# Fitting a nanobody to a YCII-related domain

This site on a YCII-related domain-containing protein mixes greasy methionine, leucine and phenylalanine side chains with polar side chains and exposed backbone. A binder has to cover the greasy parts without leaving buried polar groups short of hydrogen-bond partners.

Every structure here is computed, and each outcome reflects a prediction about the interface, not a measured affinity.

Target sequence: MKEFALIFRLKDISDFKPSPEQMQERMNWLGGIAAQNKIVDKGNTLLPSPESAKTIQPNNVVTDGPYTEIKEFISGYLVVKAENIEEAVEMAKGNPIFDQVGGSIEVREVLKRD

Starting nanobody: QVQLVESGGGLVQPGGSLRLSCAASGFTFGYYLDNWVRQPPGKGLEWVSAISWSDGTTYYADSVEGRFTIIRDNDKKMVYLQMTSLKTEDTAVYYCARVSLYDLISGLMFSDPEGQGTQVTVSS

Folding the sequences together gives this model.
């Protein structure tokens, strides 16, 4: 099987209030992938605050917060295994991040270094 | 970094009551919810209840609404789950988890519990 990084991005997270259905849906999505033994790296949520993120660029430029050109930030990641990229995309489609403004998942194949 | 420790489980008869405790230590930046989740024997994780740090809004799964009450004590850094009218279906290992707003939105809520949990067994 191949390995794919799922990279989560958001634009805005103000005043989110989950419903009971959304809470269970979130657990079902990740739990379903784990139940198939398809988690390679369970990933992490990445904090975007100025205290928790810095961006380093040429000429020793350091700015607060995550790198962004269009007010998007990486909110988290995980690594899954799938037969091909089409399967990895189908695995990602059930994630509730798509209910958020500017929410997206980027699917990237991991270079294996056996 | 926050650590959450569950306690208060036990064996009770149907219709009984039990109060679970979750002790939090450490600091959490930003908006979050404290949650109770459970894992029935041989089944996946099931979300039970949550309470919002910012305004104290409470949330309940349909299966427990009206029977369970989530309570937060900010001074003692404790979260409780007061369970009443317990049913055999409530038998599970119960876990507490602090979930940031970012976790909720990204869908990266825990896929396996990090703590030991506390066992609740409802049996006649």
């Amino acid at each position: 099987m191949k390995e794919f990084a799922l990279i989560f991005r958001l634009k805005d997270i103000s005043d989110f209030k989950p419903s009971p259905e959304q809470m269970q849906e979130r657990m079902n999505w990740l739990g379903g992938i784990a139940a198939q033994n398809k988690i390679v790296d369970k990933g992490n949520t990445l904090l975007p605050s100025p205290e928790s993120a810095k961006t380093i660029q040429p000429n020793n430029v350091v700015t607060d917060g995550p790198y962004t050109e269009i007010k998007e930030f990486i909110s988290g990641y995980l690594v899954v295994k799938a037969e091909n990229i089409e399967e990895a995309v189908e695995m990602a489609k059930g994630n509730p991040i798509f209910d958020q403004v500017g929410g997206s998942i980027e699917v990237r194949e991991v270079l294996k270094r056996d | 970094q926050v650590q959450l420790v569950e306690s208060g489980g036990g064996l009770v008869q149907p219709g009984g009551s039990l109060r679970l405790s979750c002790a939090a230590s450490g600091f959490t930046f930003g908006y979050y919810l404290d949650n109770w989740v459970r894992q029935p024997p041989g089944k996946g994780l099931e979300w039970v209840s949550a309470i919002s740090w910012s305004d104290g809004t409470t949330y309940y799964a349909d299966s427990v609404e009206g029977r369970f009450t989530i309570i937060r004590d900010n001074d003692k850094k404790m979260v409780y789950l007061q369970m009443t009218s317990l049913k055999t279906e409530d038998t599970a290992v119960y876990y507490c988890a602090r979930v940031s707003l970012y976790d909720l939105i990204s869908g990266l809520m825990f896929s396996d519990p990090e703590g030991q949990g506390t066992q609740v067994t409802v049996s006649s």

Residues are numbered sequentially along each chain, not by an antibody scheme. Each mutant is compared with the parent sequence, the best design so far.

## The CDR3 loop

What do D103Y and M109Y do in CDR3, the binder's third binding loop?

Result: The mutant ranks worse. In the parent sequence, D103 hydrogen-bonds to target T45, and M109 lies against target R26 and M27. The rigid rings may fit poorly, but the pose is too uncertain to tell.

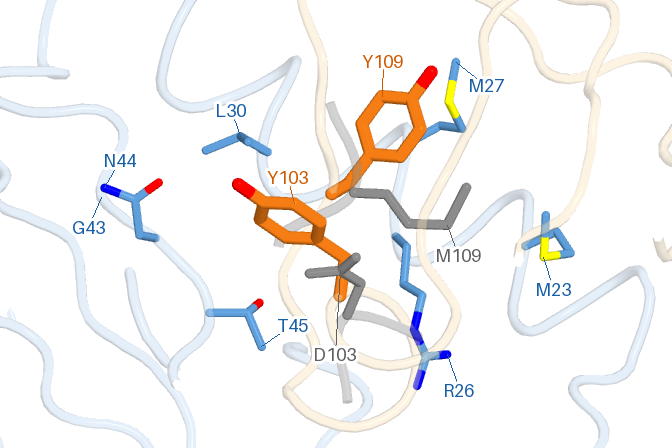
Binder M109Y and D103Y near target R26, M27 and T45, with old side chains gray, new ones orange and target residues blue. Dashes in these pictures mark polar contacts in a single prediction; a bond that most other predictions lack is treated as absent in the text.

How does Y102K fare with L108F?

Result: Predicted affinity falls sharply. Y102 covers a broad patch including target I13, L47 and P48, while L108 meets target F8, G76 and L78. Lysine trades a ring for a charge and phenylalanine adds bulk, though neither can be placed reliably.

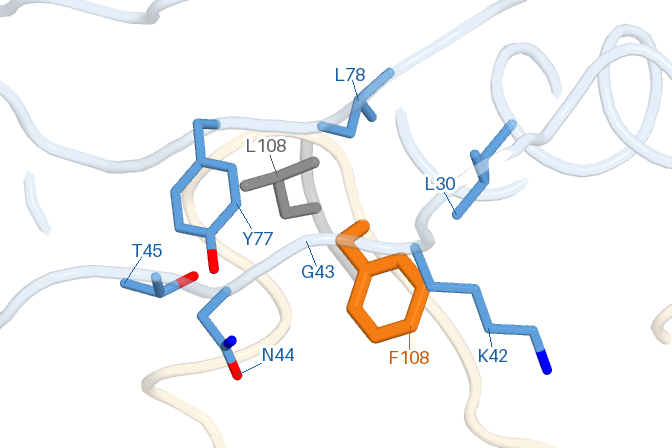
Binder L108F beside target L30, Y77 and L78.

What about D103F with S106T?

Result: The modelled interface deteriorates. Phenylalanine cannot keep the side-chain hydrogen bond to target T45, and threonine adds a methyl group where serine meets target F8. Without a trustworthy pose, the cause stays open.

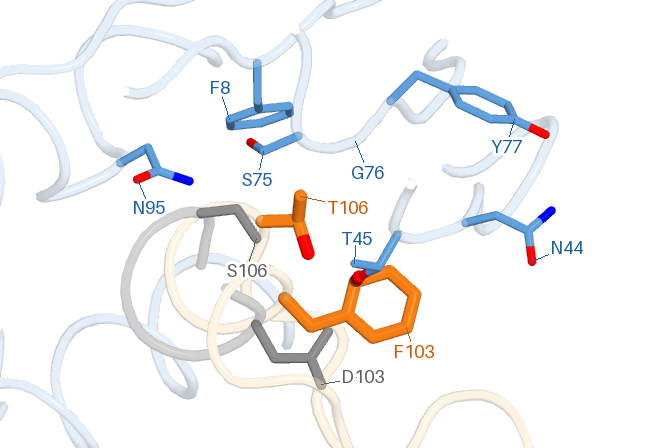
Binder S106T and D103F near target F8, T45 and N95.

What happens with F110W and S111V?

Result: This mutant ranks better, and both substitutions carry forward. F110 touches target M27, whereas W110 reaches target L30, I39 and K42 and hydrogen-bonds to the K42 backbone. V111 gives up serine's contact with target L30, so the larger ring seems the likelier contributor. Binder S106 also gains a hydrogen bond to target T45.

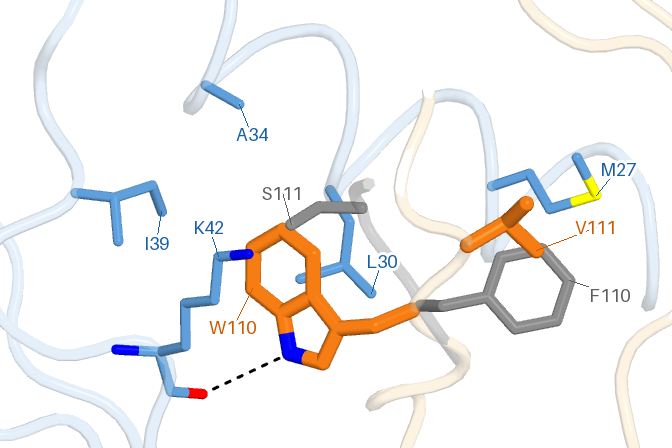
Binder F110W and S111V among target M27, L30, I39 and K42.

Where do Y102R, D103N and L104F lead?

Result: By the model, the design is far less likely to bind. The substitutions alter Y102 on target L47, D103 at target T45, and L104 against target F16, P18 and M23. No dependable pose emerges to separate their effects.

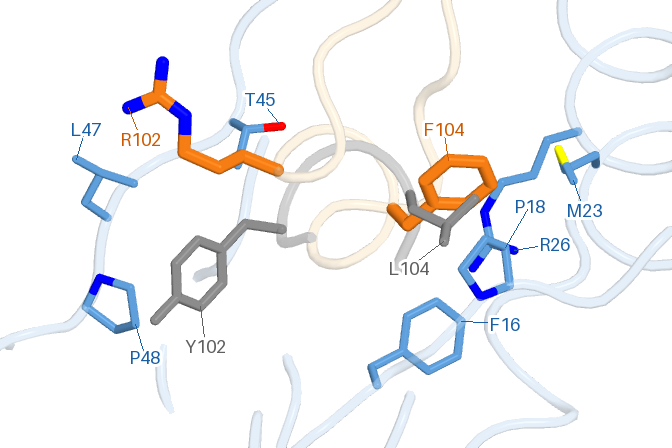
Binder L104F and Y102R near target F16, M23 and L47.

## Against the target's strands

How do Y59K, S106F and L108Y compare?

Result: Predicted affinity is about unchanged, and the parent sequence stays. F106 trades serine's hydrogen bond for packing across target F8, T45, S75 and G76. Y108 leaves the strands for target L30 and bonds to the target K42 backbone, while binder W110 loses its own bond there. K59 only grazes target P18. Gains and losses may cancel.

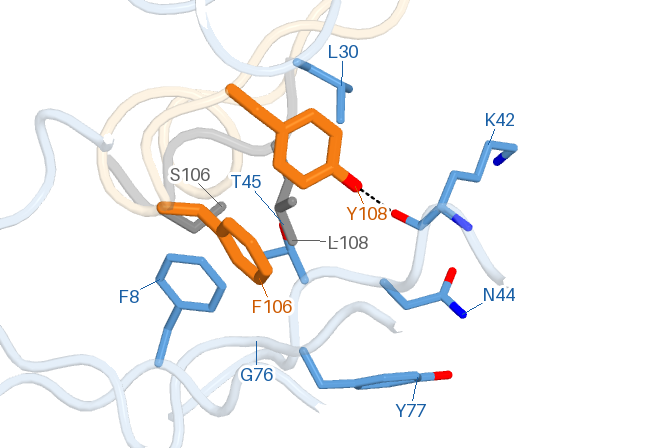
Binder S106F and L108Y with target F8, L30, K42 and T45.

What follows from L101H and L108P?

Result: The pair is expected to reduce affinity. H101 gains a hydrogen bond to the target S14 backbone, but the shorter proline keeps only target F8 and G76, losing Y77 and L78. Binder W110 also loses its bond to target K42. These losses plausibly outweigh the new bond.

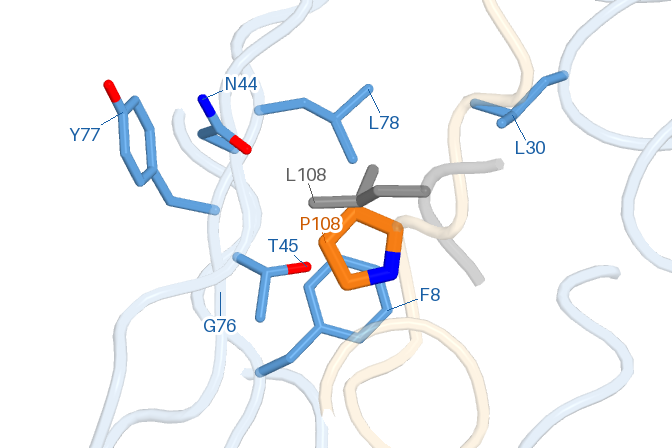
Binder L108P near target F8, G76, Y77 and L78.

What do F29S, S106I and W110F do together?

Result: The modelled interface improves greatly, making this the parent sequence. I106 replaces serine's bond to target T45 with packing on target F8, T45, S75 and I97, plus a backbone hydrogen bond to target N95. Binder position 29 makes no lasting contact either way, and F110 touches less than tryptophan did. Filling the hydrophobic space around 106 is therefore the likeliest explanation.

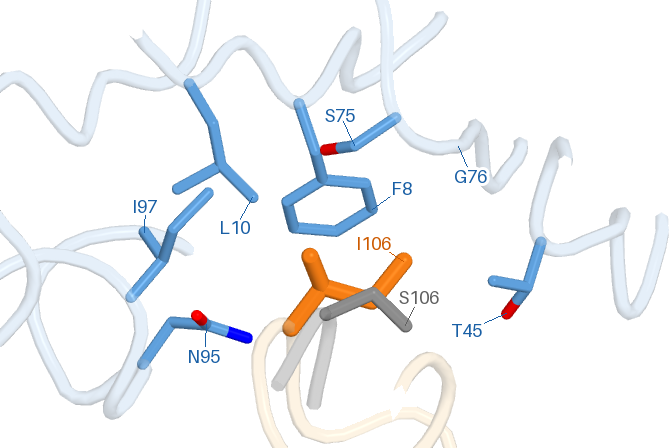
Binder S106I among target F8, T45, S75 and I97.

How does the combination N35L, Y59K and Y102N fare?

Result: It ranks far worse. L35 gains packing on target M23, and K59 and N102 hydrogen-bond to the backbones of target P18 and L46, respectively. However, tyrosine's cover of target I13, L47 and P48 disappears. New hydrogen bonds must repay the cost of shedding water and may not compensate for lost packing.

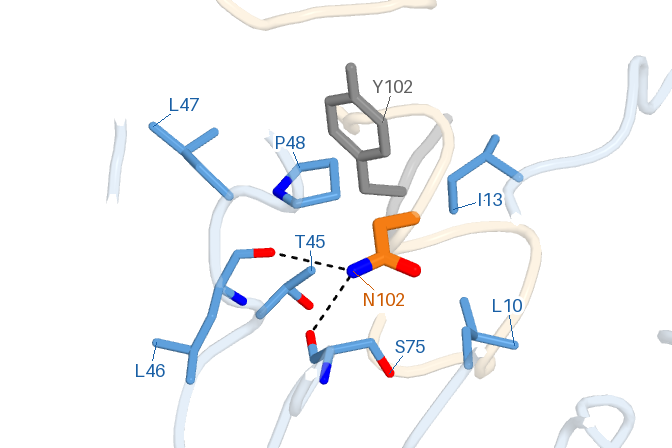
Binder Y102N near target I13, L46, L47 and P48.

What about W53R with I106S?

Result: Predicted affinity falls steeply. Neither residue at binder position 53 holds a target contact. Serine regains its bond to target T45 but loses target F8, I97 and N95, supporting the idea that nonpolar bulk at 106 is worth more than a hydroxyl.

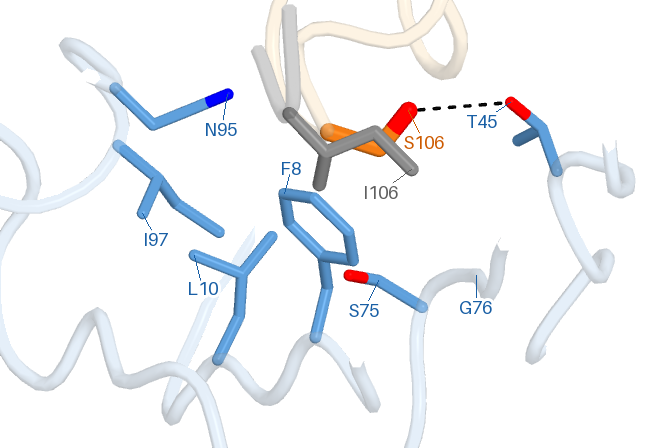
Binder I106S beside target F8, T45, N95 and I97.

## Between the strands and helices

What happens with Y102E and G107R?

Result: The modelled interface deteriorates badly. G107 sits lightly against target R26, W29, L30, N95 and P96. Arginine instead reaches target F8 and bonds to target K42 and T45, while the pose shifts and binder I105 and I106 lose contacts. This suggests too little room for a side chain. E102, meanwhile, retains only target L47.

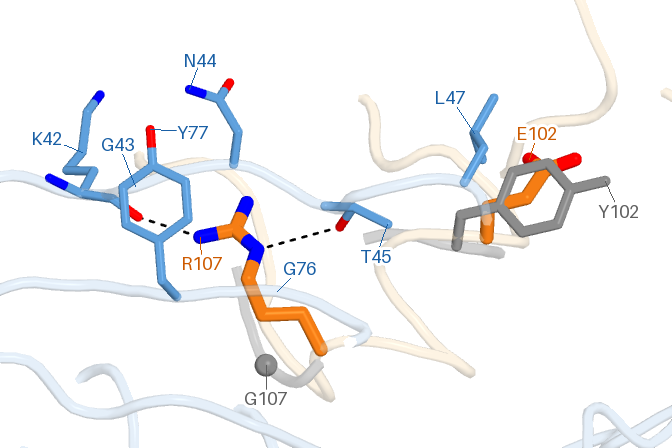
Binder G107R and Y102E near target K42, T45 and L47, with the old binder laid onto the new pose.

How does L104F combine with M109G?

Result: The mutant is less likely to bind, by the model. F104 keeps leucine's partners and adds target P18 and Q22, but glycine gives up methionine's packing on target M23 and M27. Uncovering that helix face may cost more than the ring supplies.

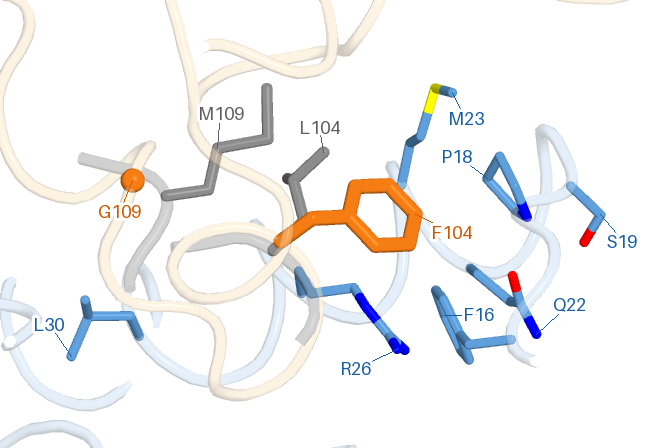
Binder L104F and M109G near target F16, P18, Q22 and M23.

What if L104F comes with I106S and M109F?

Result: This one ranks worse. F104 again spreads more widely, but S106 loses isoleucine's packing on target T45, S75 and I97, and F109 keeps target M27 without M23. Either loss could contribute, as could the ring at 104 itself.

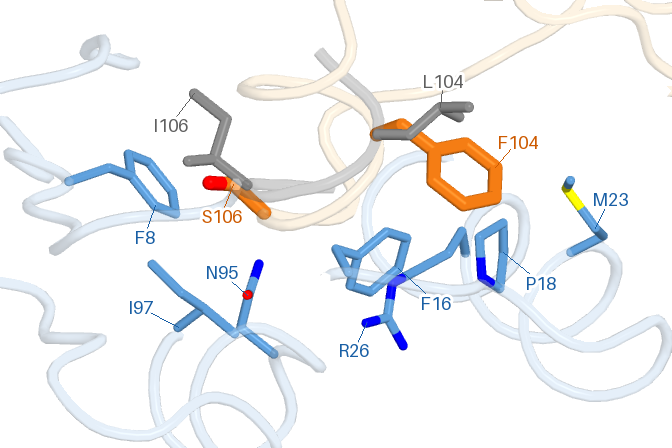
Binder I106S and L104F with target F8, F16, M23 and I97.

Where do Y59W, G107K and M109F lead?

Result: They are expected to reduce affinity greatly. W59 and K107 bond to the backbones of target P18 and Y77, respectively, and F109 lies along the target helix. Yet binder L104, I106 and L108 lose packing on target R26, T45 and F8, in that order. Making room for lysine may disturb its neighbours.

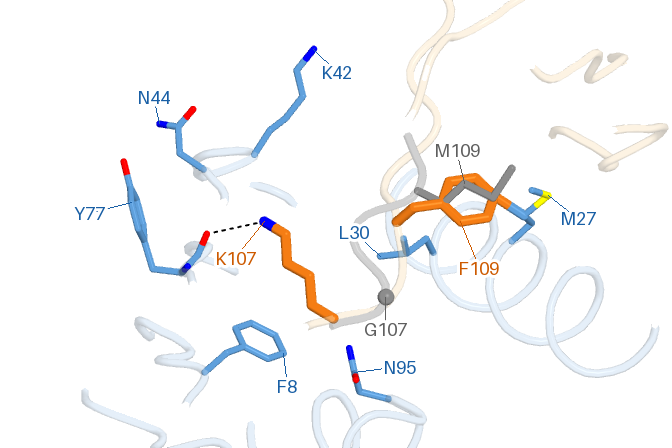
Binder G107K and M109F near target F8, M27, L30 and Y77.

## Across the loop and its flanks

What do L101I, I105N and F110W bring?

Result: Predicted affinity rises, and all three enter the parent sequence. W110 adds target I39 and L78 to phenylalanine's partners, and binder G107 gains a backbone bond to target N95. I101 has no stable contact, and N105 only brushes target L10, F16 and Q100, where isoleucine packed. The broader ring is a plausible source of the gain, though it is not tested alone.

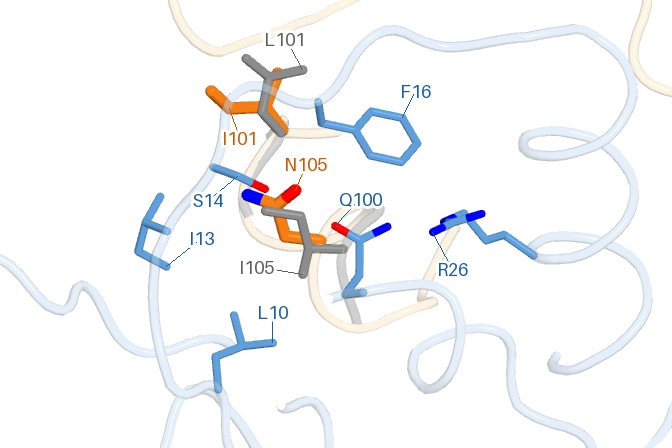
Binder I105N and L101I near target L10, I13, F16 and Q100.

How about Y59P, Y102T and L104I?

Result: The modelled interface deteriorates. P59 loses target P18, and T102 exchanges target L47 for I13 and T45. I104 keeps the backbone bond to target R26 but stops packing against it and target M23, perhaps because isoleucine branches closer to the backbone than leucine does.

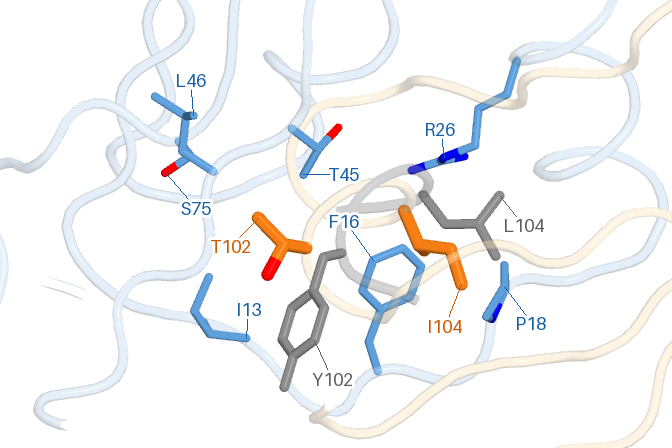
Binder L104I and Y102T with target I13, F16, R26 and T45.

What follows from Y59M and G107F?

Result: The mutant ranks far worse. M59 barely reaches target P18. F107 contacts target R26 and N95 but lacks glycine's backbone bond, while binder L104 loses target F16 and binder I106 loses target I97. Since phenylalanine is uncharged, size looks like the shared problem at 107.

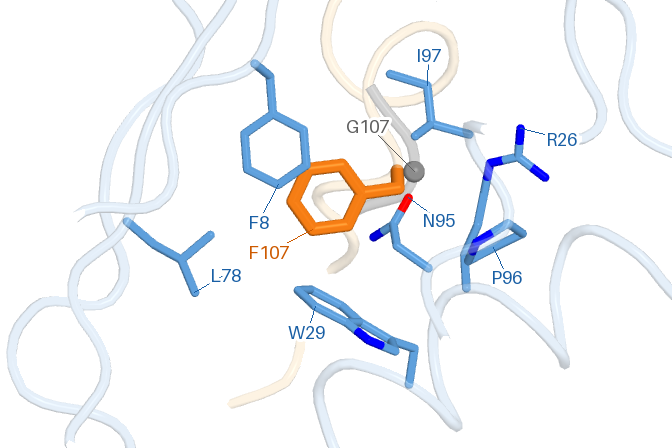
Binder G107F among target R26, W29, N95 and I97.

What is the effect of D103N with W110Q?

Result: Binding becomes far less likely, by the model. N103 preserves the hydrogen bond to target T45. Q110 keeps target L30 and bonds to the target K42 backbone, but loses target I39 and L78. Reduced hydrophobic cover is a likely cause, although removing aspartate's charge may also matter.

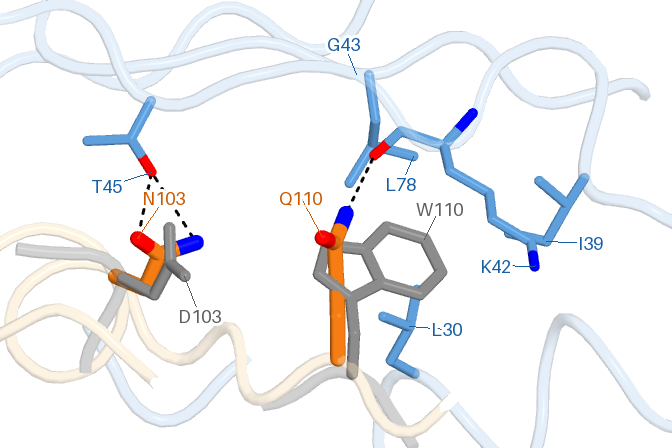
Binder W110Q and D103N near target I39, K42, T45 and L78.

## The whole interface

The best design carries F29S, L101I, I105N, S106I, F110W and S111V. It ranks far better than the start, and its interface is confidently predicted.

Final sequence: QVQLVESGGGLVQPGGSLRLSCAASGFTSGYYLDNWVRQPPGKGLEWVSAISWSDGTTYYADSVEGRFTIIRDNDKKMVYLQMTSLKTEDTAVYYCARVSIYDLNIGLMWVDPEGQGTQVTVSS

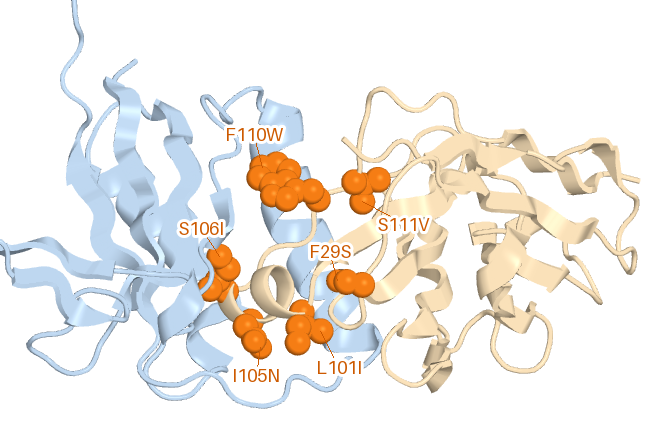
The final complex, with the target pale blue, the binder pale orange and side chains that differ from the start as orange spheres.

Substitutions always come in groups here, so preferences at single positions are inferences. The predictions favor a largely hydrophobic CDR3: isoleucine at 106 against target F8, L10 and I97, leucine at 108 against target F8, W29 and L78, and an aromatic ring at 110, where tryptophan spans target L30, I39, K42 and L78.

Binder L104 and M109, with framework residues V37, L45 and W47, cover the target helix around M23 and M27. The predictions also favor keeping tyrosine at 102 on target L47, aspartate at 103 bonded to target T45, and glycine at 107 beside target N95.

They disfavor large side chains at 107, serine at 106, and giving up the ring at 102 or 110 for a polar side chain, even one that adds a hydrogen bond.